The target is a regulator of ribonuclease activity B domain-containing protein from Microbulbifer hydrolyticus: MKLVEELMQAAEADTDVLRSLDSNGDRFSVPRDVDFLIRATSRENAEIIAGFVNDFSYGAANTQESDGQWSVLIIVHMPVTQPVILSVSGFMLCIARLFGAEYDGWGCIAAGKT

The starting binder is a nanobody, numbered sequentially along its chain: QVQLVETGGGLVQAGGSLRLSCAASGNISNKYDVGWYRQAPGKQRELVAAIFRTGRTEYADSVQGRFTISRDNAKNAVYLQMNSLTPEDTAVYFCNAVPWGLPVSPDEDNYWGQGTQVTVSS

Folding the sequences together gives this model.
Amino acid sequence: MKLVEELMQAAEADTDVLRSLDSNGDRFSVPRDVDFLIRATSRENAEIIAGFVNDFSYGAANTQESDGQWSVLIIVHMPVTQPVILSVSGFMLCIARLFGAEYDGWGCIAAGKT
Amino acid sequence: QVQLVETGGGLVQAGGSLRLSCAASGNISNKYDVGWYRQAPGKQRELVAAIFRTGRTEYADSVQGRFTISRDNAKNAVYLQMNSLTPEDTAVYFCNAVPWGLPVSPDEDNYWGQGTQVTVSS
Repeated sequence: MKLVEELMQAAEADTDVLRSLDSNGDRFSVPRDVDFLIRATSRENAEIIAGFVNDFSYGAANTQESDGQWSVLIIVHMPVTQPVILSVSGFMLCIARLFGAEYDGWGCIAAGKT
Repeated sequence: QVQLVETGGGLVQAGGSLRLSCAASGNISNKYDVGWYRQAPGKQRELVAAIFRTGRTEYADSVQGRFTISRDNAKNAVYLQMNSLTPEDTAVYFCNAVPWGLPVSPDEDNYWGQGTQVTVSS
């Protein structure tokens, strides 16, 4: 139940970003680099997550450290149509939970205006 | 509500430099990805440079090595340093801030500025 609630909250946040992009004429179907961030518990935890993501080609993952916080930056070149971004964002949240880490959301830039 | 204001545009000779500023009236510094875009008359708006919440930067091929994007979180501003300008860089330059999709964050909106004209004379 708690994971389902987290997925619902993430989907709401994801949809809000899509609304903001849509209000400015974004073309969701245009692929762009999308950043997903997972906060890991340690260097070792981050390396395991990055290895999993890279080995199965879910994205291009790199570990990084800032102020003693280890994280995994995952870049996916993808469209942000609603079912695609909700599915990928939800999967990243599930990866974080399965590896004892925390999902820290996603970001991209606008991919055009019509 | 956050408003973005672009400044620093103007007329400059080819080979010259300009520094554009994108300043926000609200706090956008650590929850947004920011892009500089440009639009020449009769053309589509195109990405020039971006700086992400993660610190990652992106540049269009046509400006790589000449333009540098940076962020000053204390001033809540993003800058575009444009060096070695050519007439092909002539356009209206816009900044845009897109909020990150955070699982537990409040709703936030996408913001565009009004633009600043850059004209590069031959």

The site combines a helix (Val17, Ser20, Leu21, Asn24), strands bearing acidic and hydrophobic residues (Asp33, Asp35, Leu37, Leu73, Ile75), and the stretch from Asp104 to Ala110, which runs from a strand into a loop. The nanobody begins with CDR2 facing the acids and CDR3 against that stretch and the helix. Every structure and every effect on binding described here comes from computation, with no experiment behind it.

## Mutant 1: three CDR3 positions

With P99W, P103L and D109S, the nanobody is likely a much poorer binder than the starting design. The original residues only graze the target, Pro99 near Val17 and Ser20, Pro103 near Ala13 and Tyr103, and Asp109 near Ser20 and Ser23. Yet the mutant has no reliable docked structure. Prolines restrict the backbone, so removing two may unsettle the loop.

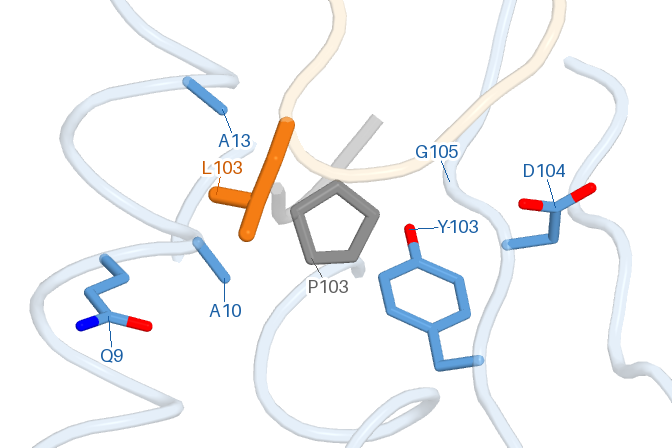
P103L near target Ala13, Tyr103 and Asp104, with the old side chain gray, the new one orange and the target's residues blue. Each close-up shows one of several predicted models, with close polar atoms joined by dashes; a bond that most other predictions lack is treated as absent in the text.

## Mutant 2: positions 56 and 110

After R56S and N110Q, the binder is expected to lose much of its affinity, and its placement becomes uncertain. In the starting design, Arg56 forms a salt bridge with target Asp35 and lies against Ile75, while Asn110 rests on the helix at Ser20 and Asn24. Serine has neither arginine's charge nor its reach, though the longer glutamine could also contribute.

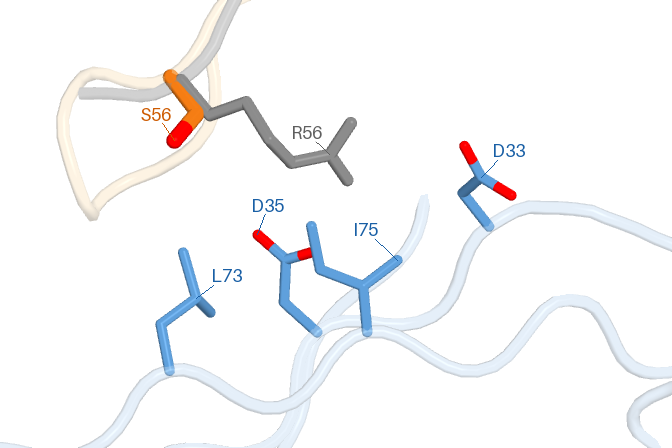
R56S laid onto the earlier pose, beside target Asp33, Asp35, Leu73 and Ile75.

## Mutant 3: positions 56 and 98

The calculations indicate that R56Q with V98T strongly disfavors complex formation. No dependable pose emerges. Glutamine cannot supply the salt bridge to target Asp35, and threonine puts a hydroxyl where the binder's Val98 meets hydrophobic Leu21 and Ile109. Either could be costly.

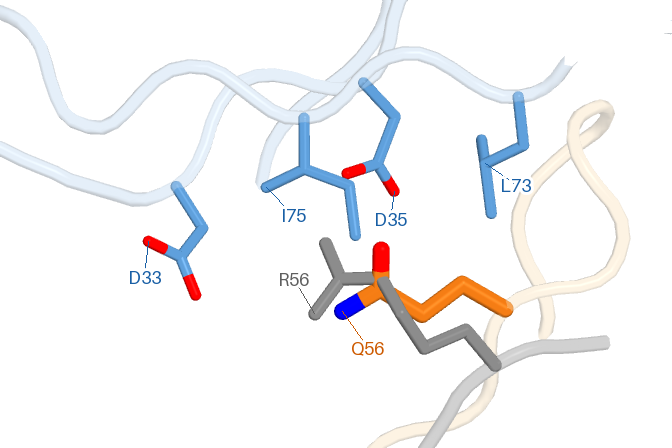
R56Q with target Asp33, Asp35, Leu73 and Ile75.

## Mutant 4: CDR1 and CDR3

Consider K31R and S105E. Predicted affinity stays about level with the starting design, which remains the best design so far. Neither position holds a lasting contact before or after, although the binder's Asn110 picks up a hydrogen bond to target Ser20.

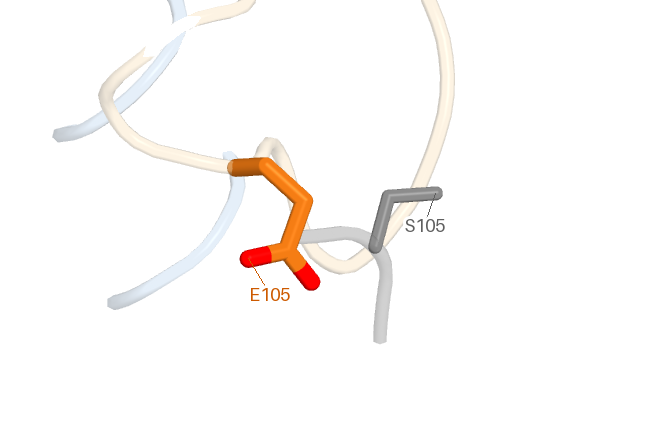
S105E with the old binder laid onto the new pose and no target residue close enough to draw.

## Mutant 5: positions 33, 99 and 101

Introducing D33Y, P99Q and G101M sharply decreases predicted affinity and leaves no convincing complex. The binder's Asp33 had hydrogen-bonded to the backbone of target Cys108, and Gly101 had paired backbone to backbone with Trp106. Larger side chains may crowd this close approach, while losing Pro99 may loosen the loop.

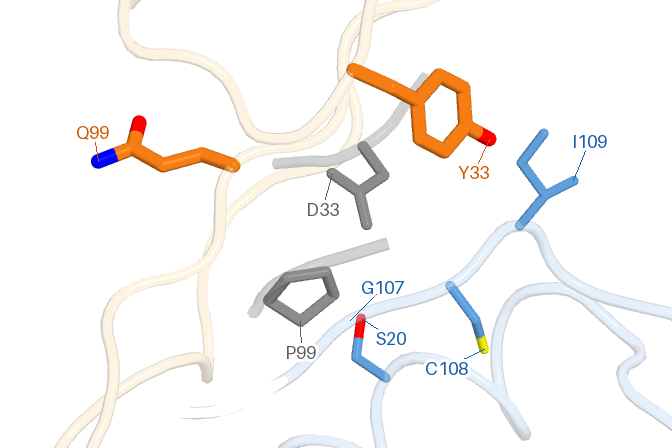
D33Y and P99Q near target Ser20, Gly107, Cys108 and Ile109.

## Mutant 6: positions 102 and 105

In the model, L102G with S105E appears to boost binding. Leu102 only brushed the target, whereas Gly102 makes a backbone hydrogen bond to target Asp14, perhaps because glycine lets the loop turn more freely. Glu105 just reaches Ala13. The neutral result of mutant 4 points toward the glycine, though it is never tested alone. Both replacements carry forward into the best design so far.

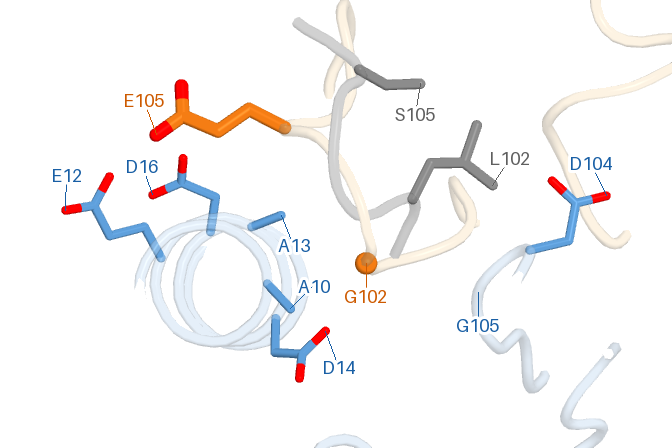
L102G and S105E near target Ala13, Asp14 and Asp16.

## Mutant 7: positions 56 and 101

With R56E and G101F, the nanobody is likely a far weaker binder than the best design so far, and it finds no settled pose. Arg56 now bridges both Asp33 and Asp35 of the target, so glutamate would turn attraction into repulsion. Phenylalanine also adds a large ring where Gly101 meets the Trp106 backbone.

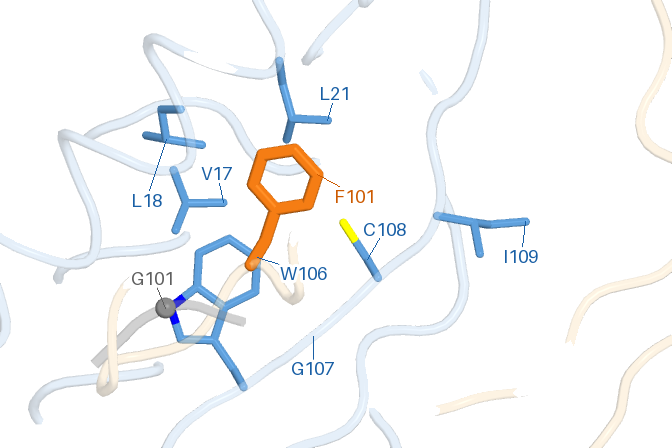
G101F laid onto the earlier pose, among target Val17, Leu21, Trp106 and Ile109.

## Mutant 8: positions 54, 98 and 105

After T54D, V98L and E105Y, a large loss in affinity is expected, with no trustworthy pose to inspect. The binder's Thr54 hydrogen-bonds to target Asp35 and touches Leu73, so aspartate there would set acid against acid. Leucine may also fit Leu21 and Ile109 less neatly than valine does. Glu105 had little contact to lose.

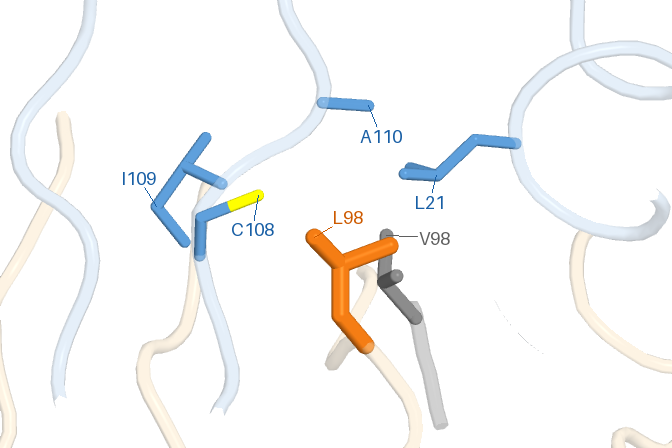
V98L beside target Leu21, Cys108, Ile109 and Ala110.

## Mutant 9: positions 52 and 107

The calculations indicate that F52L with D107S favors complex formation. Leu52 keeps phenylalanine's contacts with target Asp35, Cys108 and Ile109. Ser107 gains a hydrogen bond to target Asp16, a neighbor the old aspartate would tend to repel.

Nearby, Arg56 adds a hydrogen bond to the backbone of target Asp33 and Glu58 settles against Ile109, while the binder's Asp33 and Tyr37 give up some contacts. This mutant becomes the best design so far.

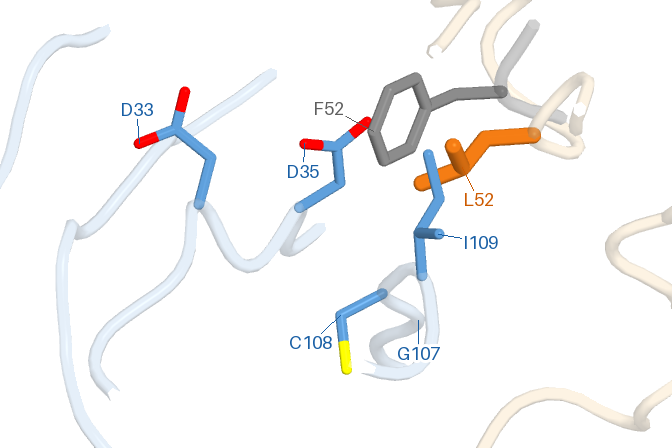
F52L with target Asp35, Cys108 and Ile109.

## Mutant 10: neighbors in CDR3

Consider G102S and P103R. Relative to the best design so far, computed affinity is lowered. Arg103 forms a salt bridge with target Glu6 and leans on Gln9, but Pro103's contact with Tyr103 and Gly102's backbone bond to Asp14 both disappear. The new charge pair apparently cannot make up for what the glycine and proline provided.

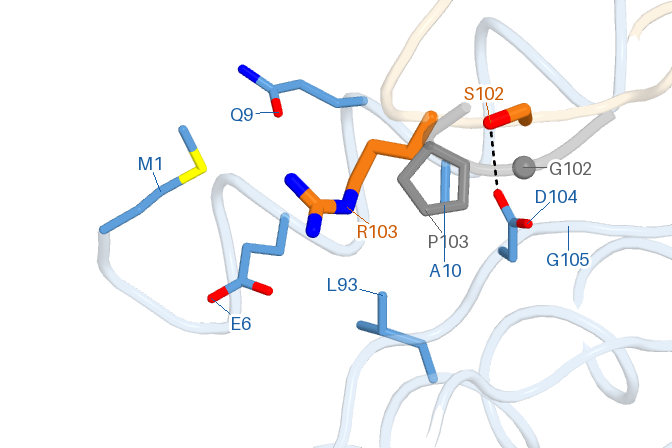
P103R and G102S near target Glu6, Gln9, Asp104 and Gly105.

## Mutant 11: positions 53 and 106

Introducing R53Y and P106D increases predicted affinity. Arg53 had a salt bridge to target Asp104 but also sat near the like-charged Arg39. Tyr53 lies against Leu37 instead, and the binder's Lys31 takes up the salt bridge. Trp112 also gains a hydrogen bond to target Asn24. Position 106 makes no lasting contact in either form, so its role is unclear. Both replacements join the best design so far.

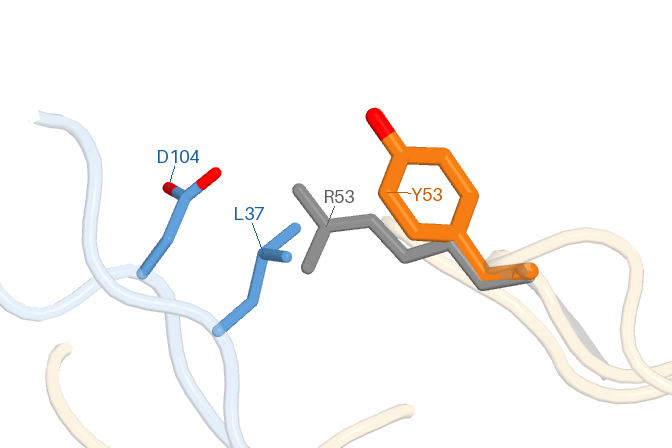
R53Y beside target Leu37 and Asp104.

## Mutant 12: positions 33 and 110

In the model, D33I with N110T appears to compromise binding. Ile33 rests on target Gly107 and Cys108 but cannot keep aspartate's hydrogen bond to the Cys108 backbone. Thr110 only skims the helix, where Asn110 hydrogen-bonded to Ser23 and Asn24. Gly102 loses its bond to Asp14 too, and these losses seem to outweigh the added packing.

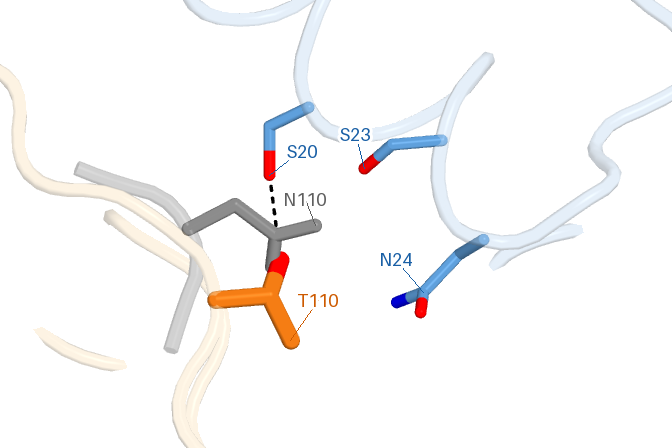
N110T facing target Ser20, Ser23 and Asn24.

## Mutant 13: positions 31 and 101

With K31R and G101L, the nanobody is likely a poorer binder than the best design so far. Arg31 preserves the salt bridge with target Asp104. Leu101 reaches Asp16 and Val17, but the backbone bond to Trp106 vanishes, as do the binder's bonds from Asp33 to Cys108 and from Gly102 to Asp14. Making room for leucine may pull the loop out of alignment.

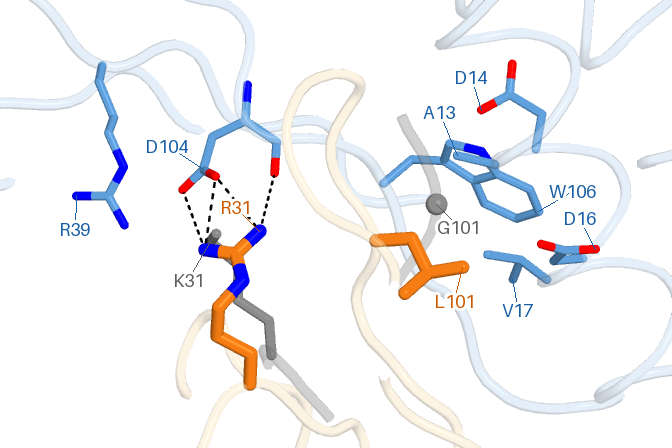
G101L and K31R with target Asp16, Val17, Arg39, Asp104 and Trp106.

## Mutant 14: three replacements in CDR3

After W100M, G101T and N110K, affinity is expected to fall steeply, and the binder cannot be placed with confidence. Trp100 spreads across target Asp35, Leu37 and Gly105 through Gly107, a surface that slender methionine is unlikely to cover. The other replacements put Gly101's backbone pairing and Asn110's bonds to the helix at risk.

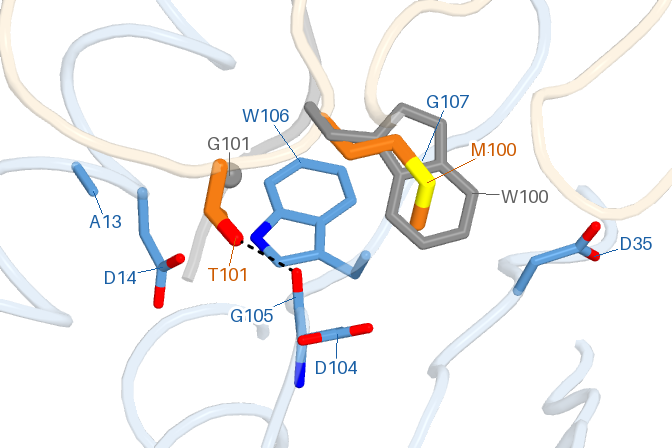
W100M and G101T near target Asp35, Gly105, Trp106 and Gly107.

## Mutant 15: positions 54, 56 and 110

The calculations indicate that T54S, R56K and N110D together strongly disfavor complex formation. Ser54 keeps the hydrogen bond to target Asp35 but trades Leu73 for Leu37. Lys56 retains both salt bridges, yet loses arginine's bond to the backbone of target Asp33. Asp110 lets go of the helix, and the binder's Leu47 and Ala50 leave Ile109. Conservative replacements can evidently add up to a large predicted cost.

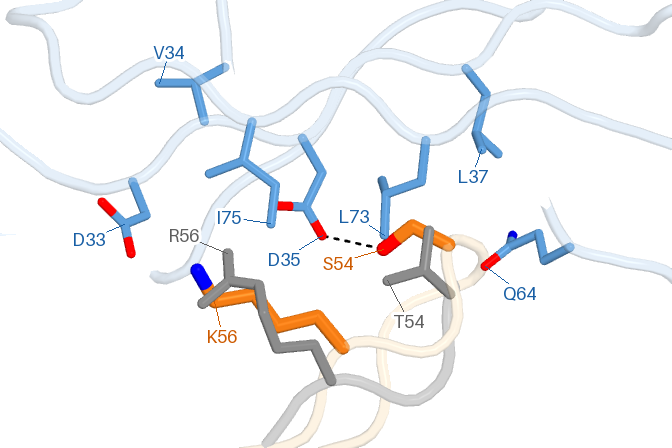
T54S and R56K with target Asp33, Asp35, Leu37 and Leu73.

## Mutant 16: CDR2 and CDR3

Consider R56L and G101R. Modelled affinity drops far below that of the best design so far, with no credible docked arrangement. Leucine cannot pair with target Asp33 and Asp35, and arginine brings a long, charged side chain to the close backbone contact with Trp106.

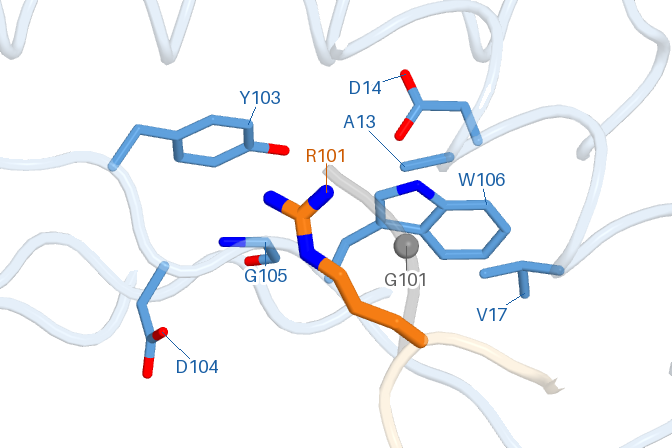
G101R near target Asp14, Val17 and Trp106.

## Mutant 17: all three CDRs

Introducing D33S, Y53R and G101P increases predicted affinity, and the binder shifts on the target. Ser33 loses the bond to Cys108, and the restored Arg53 lies on Leu37 as tyrosine did. Pro101 sits against Gly105, giving up glycine's bond to Trp106, and its compact ring may steady a different loop shape.

In the new pose, Gly102 pairs with the Trp106 backbone, Glu105 lies on the target helix, and Thr54 gains a backbone bond to Gln64, while Lys31 loses its salt bridge. No single replacement can be credited, and all three enter the best design so far.

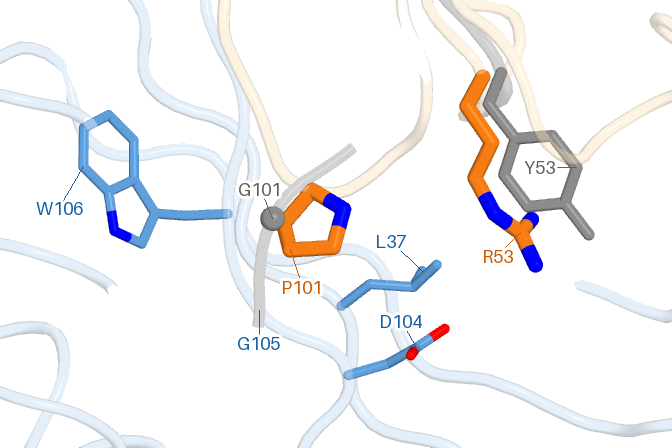
G101P and Y53R with the old binder laid onto the new pose, beside target Leu37, Asp104, Gly105 and Trp106.

## Mutant 18: positions 100 and 105

In the model, W100S with E105Y appears to compromise binding severely. Ser100 retains none of tryptophan's contacts, and Pro101 leaves target Gly105. Tyr105 still covers Ser20, Leu21 and Asn24 and reaches Ala110, but lacks glutamate's hydrogen bonds to the helix. Both changes plausibly matter.

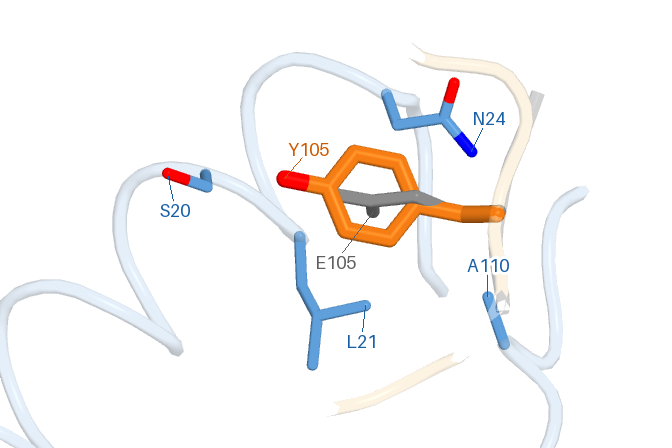
E105Y against target Ser20, Leu21, Asn24 and Ala110.

## What this target wants

The best design overall is mutant 17: QVQLVETGGGLVQAGGSLRLSCAASGNISNKYSVGWYRQAPGKQRELVAAILRTGRTEYADSVQGRFTISRDNAKNAVYLQMNSLTPEDTAVYFCNAVPWPGPVEDSEDNYWGQGTQVTVSS

It carries D33S, F52L, G101P, L102G, S105E, P106D and D107S, has a confidently modelled interface, and is predicted to bind far better than the starting nanobody.

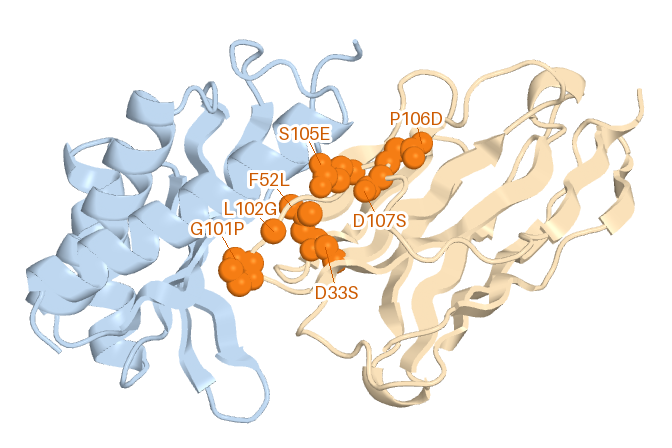
The final complex, with the target pale blue, the binder pale orange and side chains that differ from the start as orange spheres.

In CDR2, the predictions favor arginine at 56 to engage target Asp33 and Asp35, and threonine at 54 to hydrogen-bond to Asp35 while touching Leu73. Every mutant altering either does much worse, although always with other replacements present. Ala50 and Leu52 supply nonpolar cover for target Ile109, and position 53 accepts arginine or tyrosine against Leu37.

In CDR3, they favor a broad tryptophan at 100, lying over target Leu37 and Gly105 through Gly107, followed by compact residues. Proline at 101 and glycine at 102 accompany a pose in which Gly102 bonds to the backbone of Trp106, and Val104 to those of Cys108 and Ala110. Against the target helix, Pro103 covers Val17 and Leu21, while Glu105 offers hydrogen bonds to Ser20 and Asn24.

The predictions argue against acids at 54 or 56, a smaller residue at 100 and bulky side chains at 101. Replacing Val98, Pro99 or Asn110 also appears only in poorer mutants. New side-chain contacts deserve particular caution when they come at the price of backbone hydrogen bonds that nothing replaces.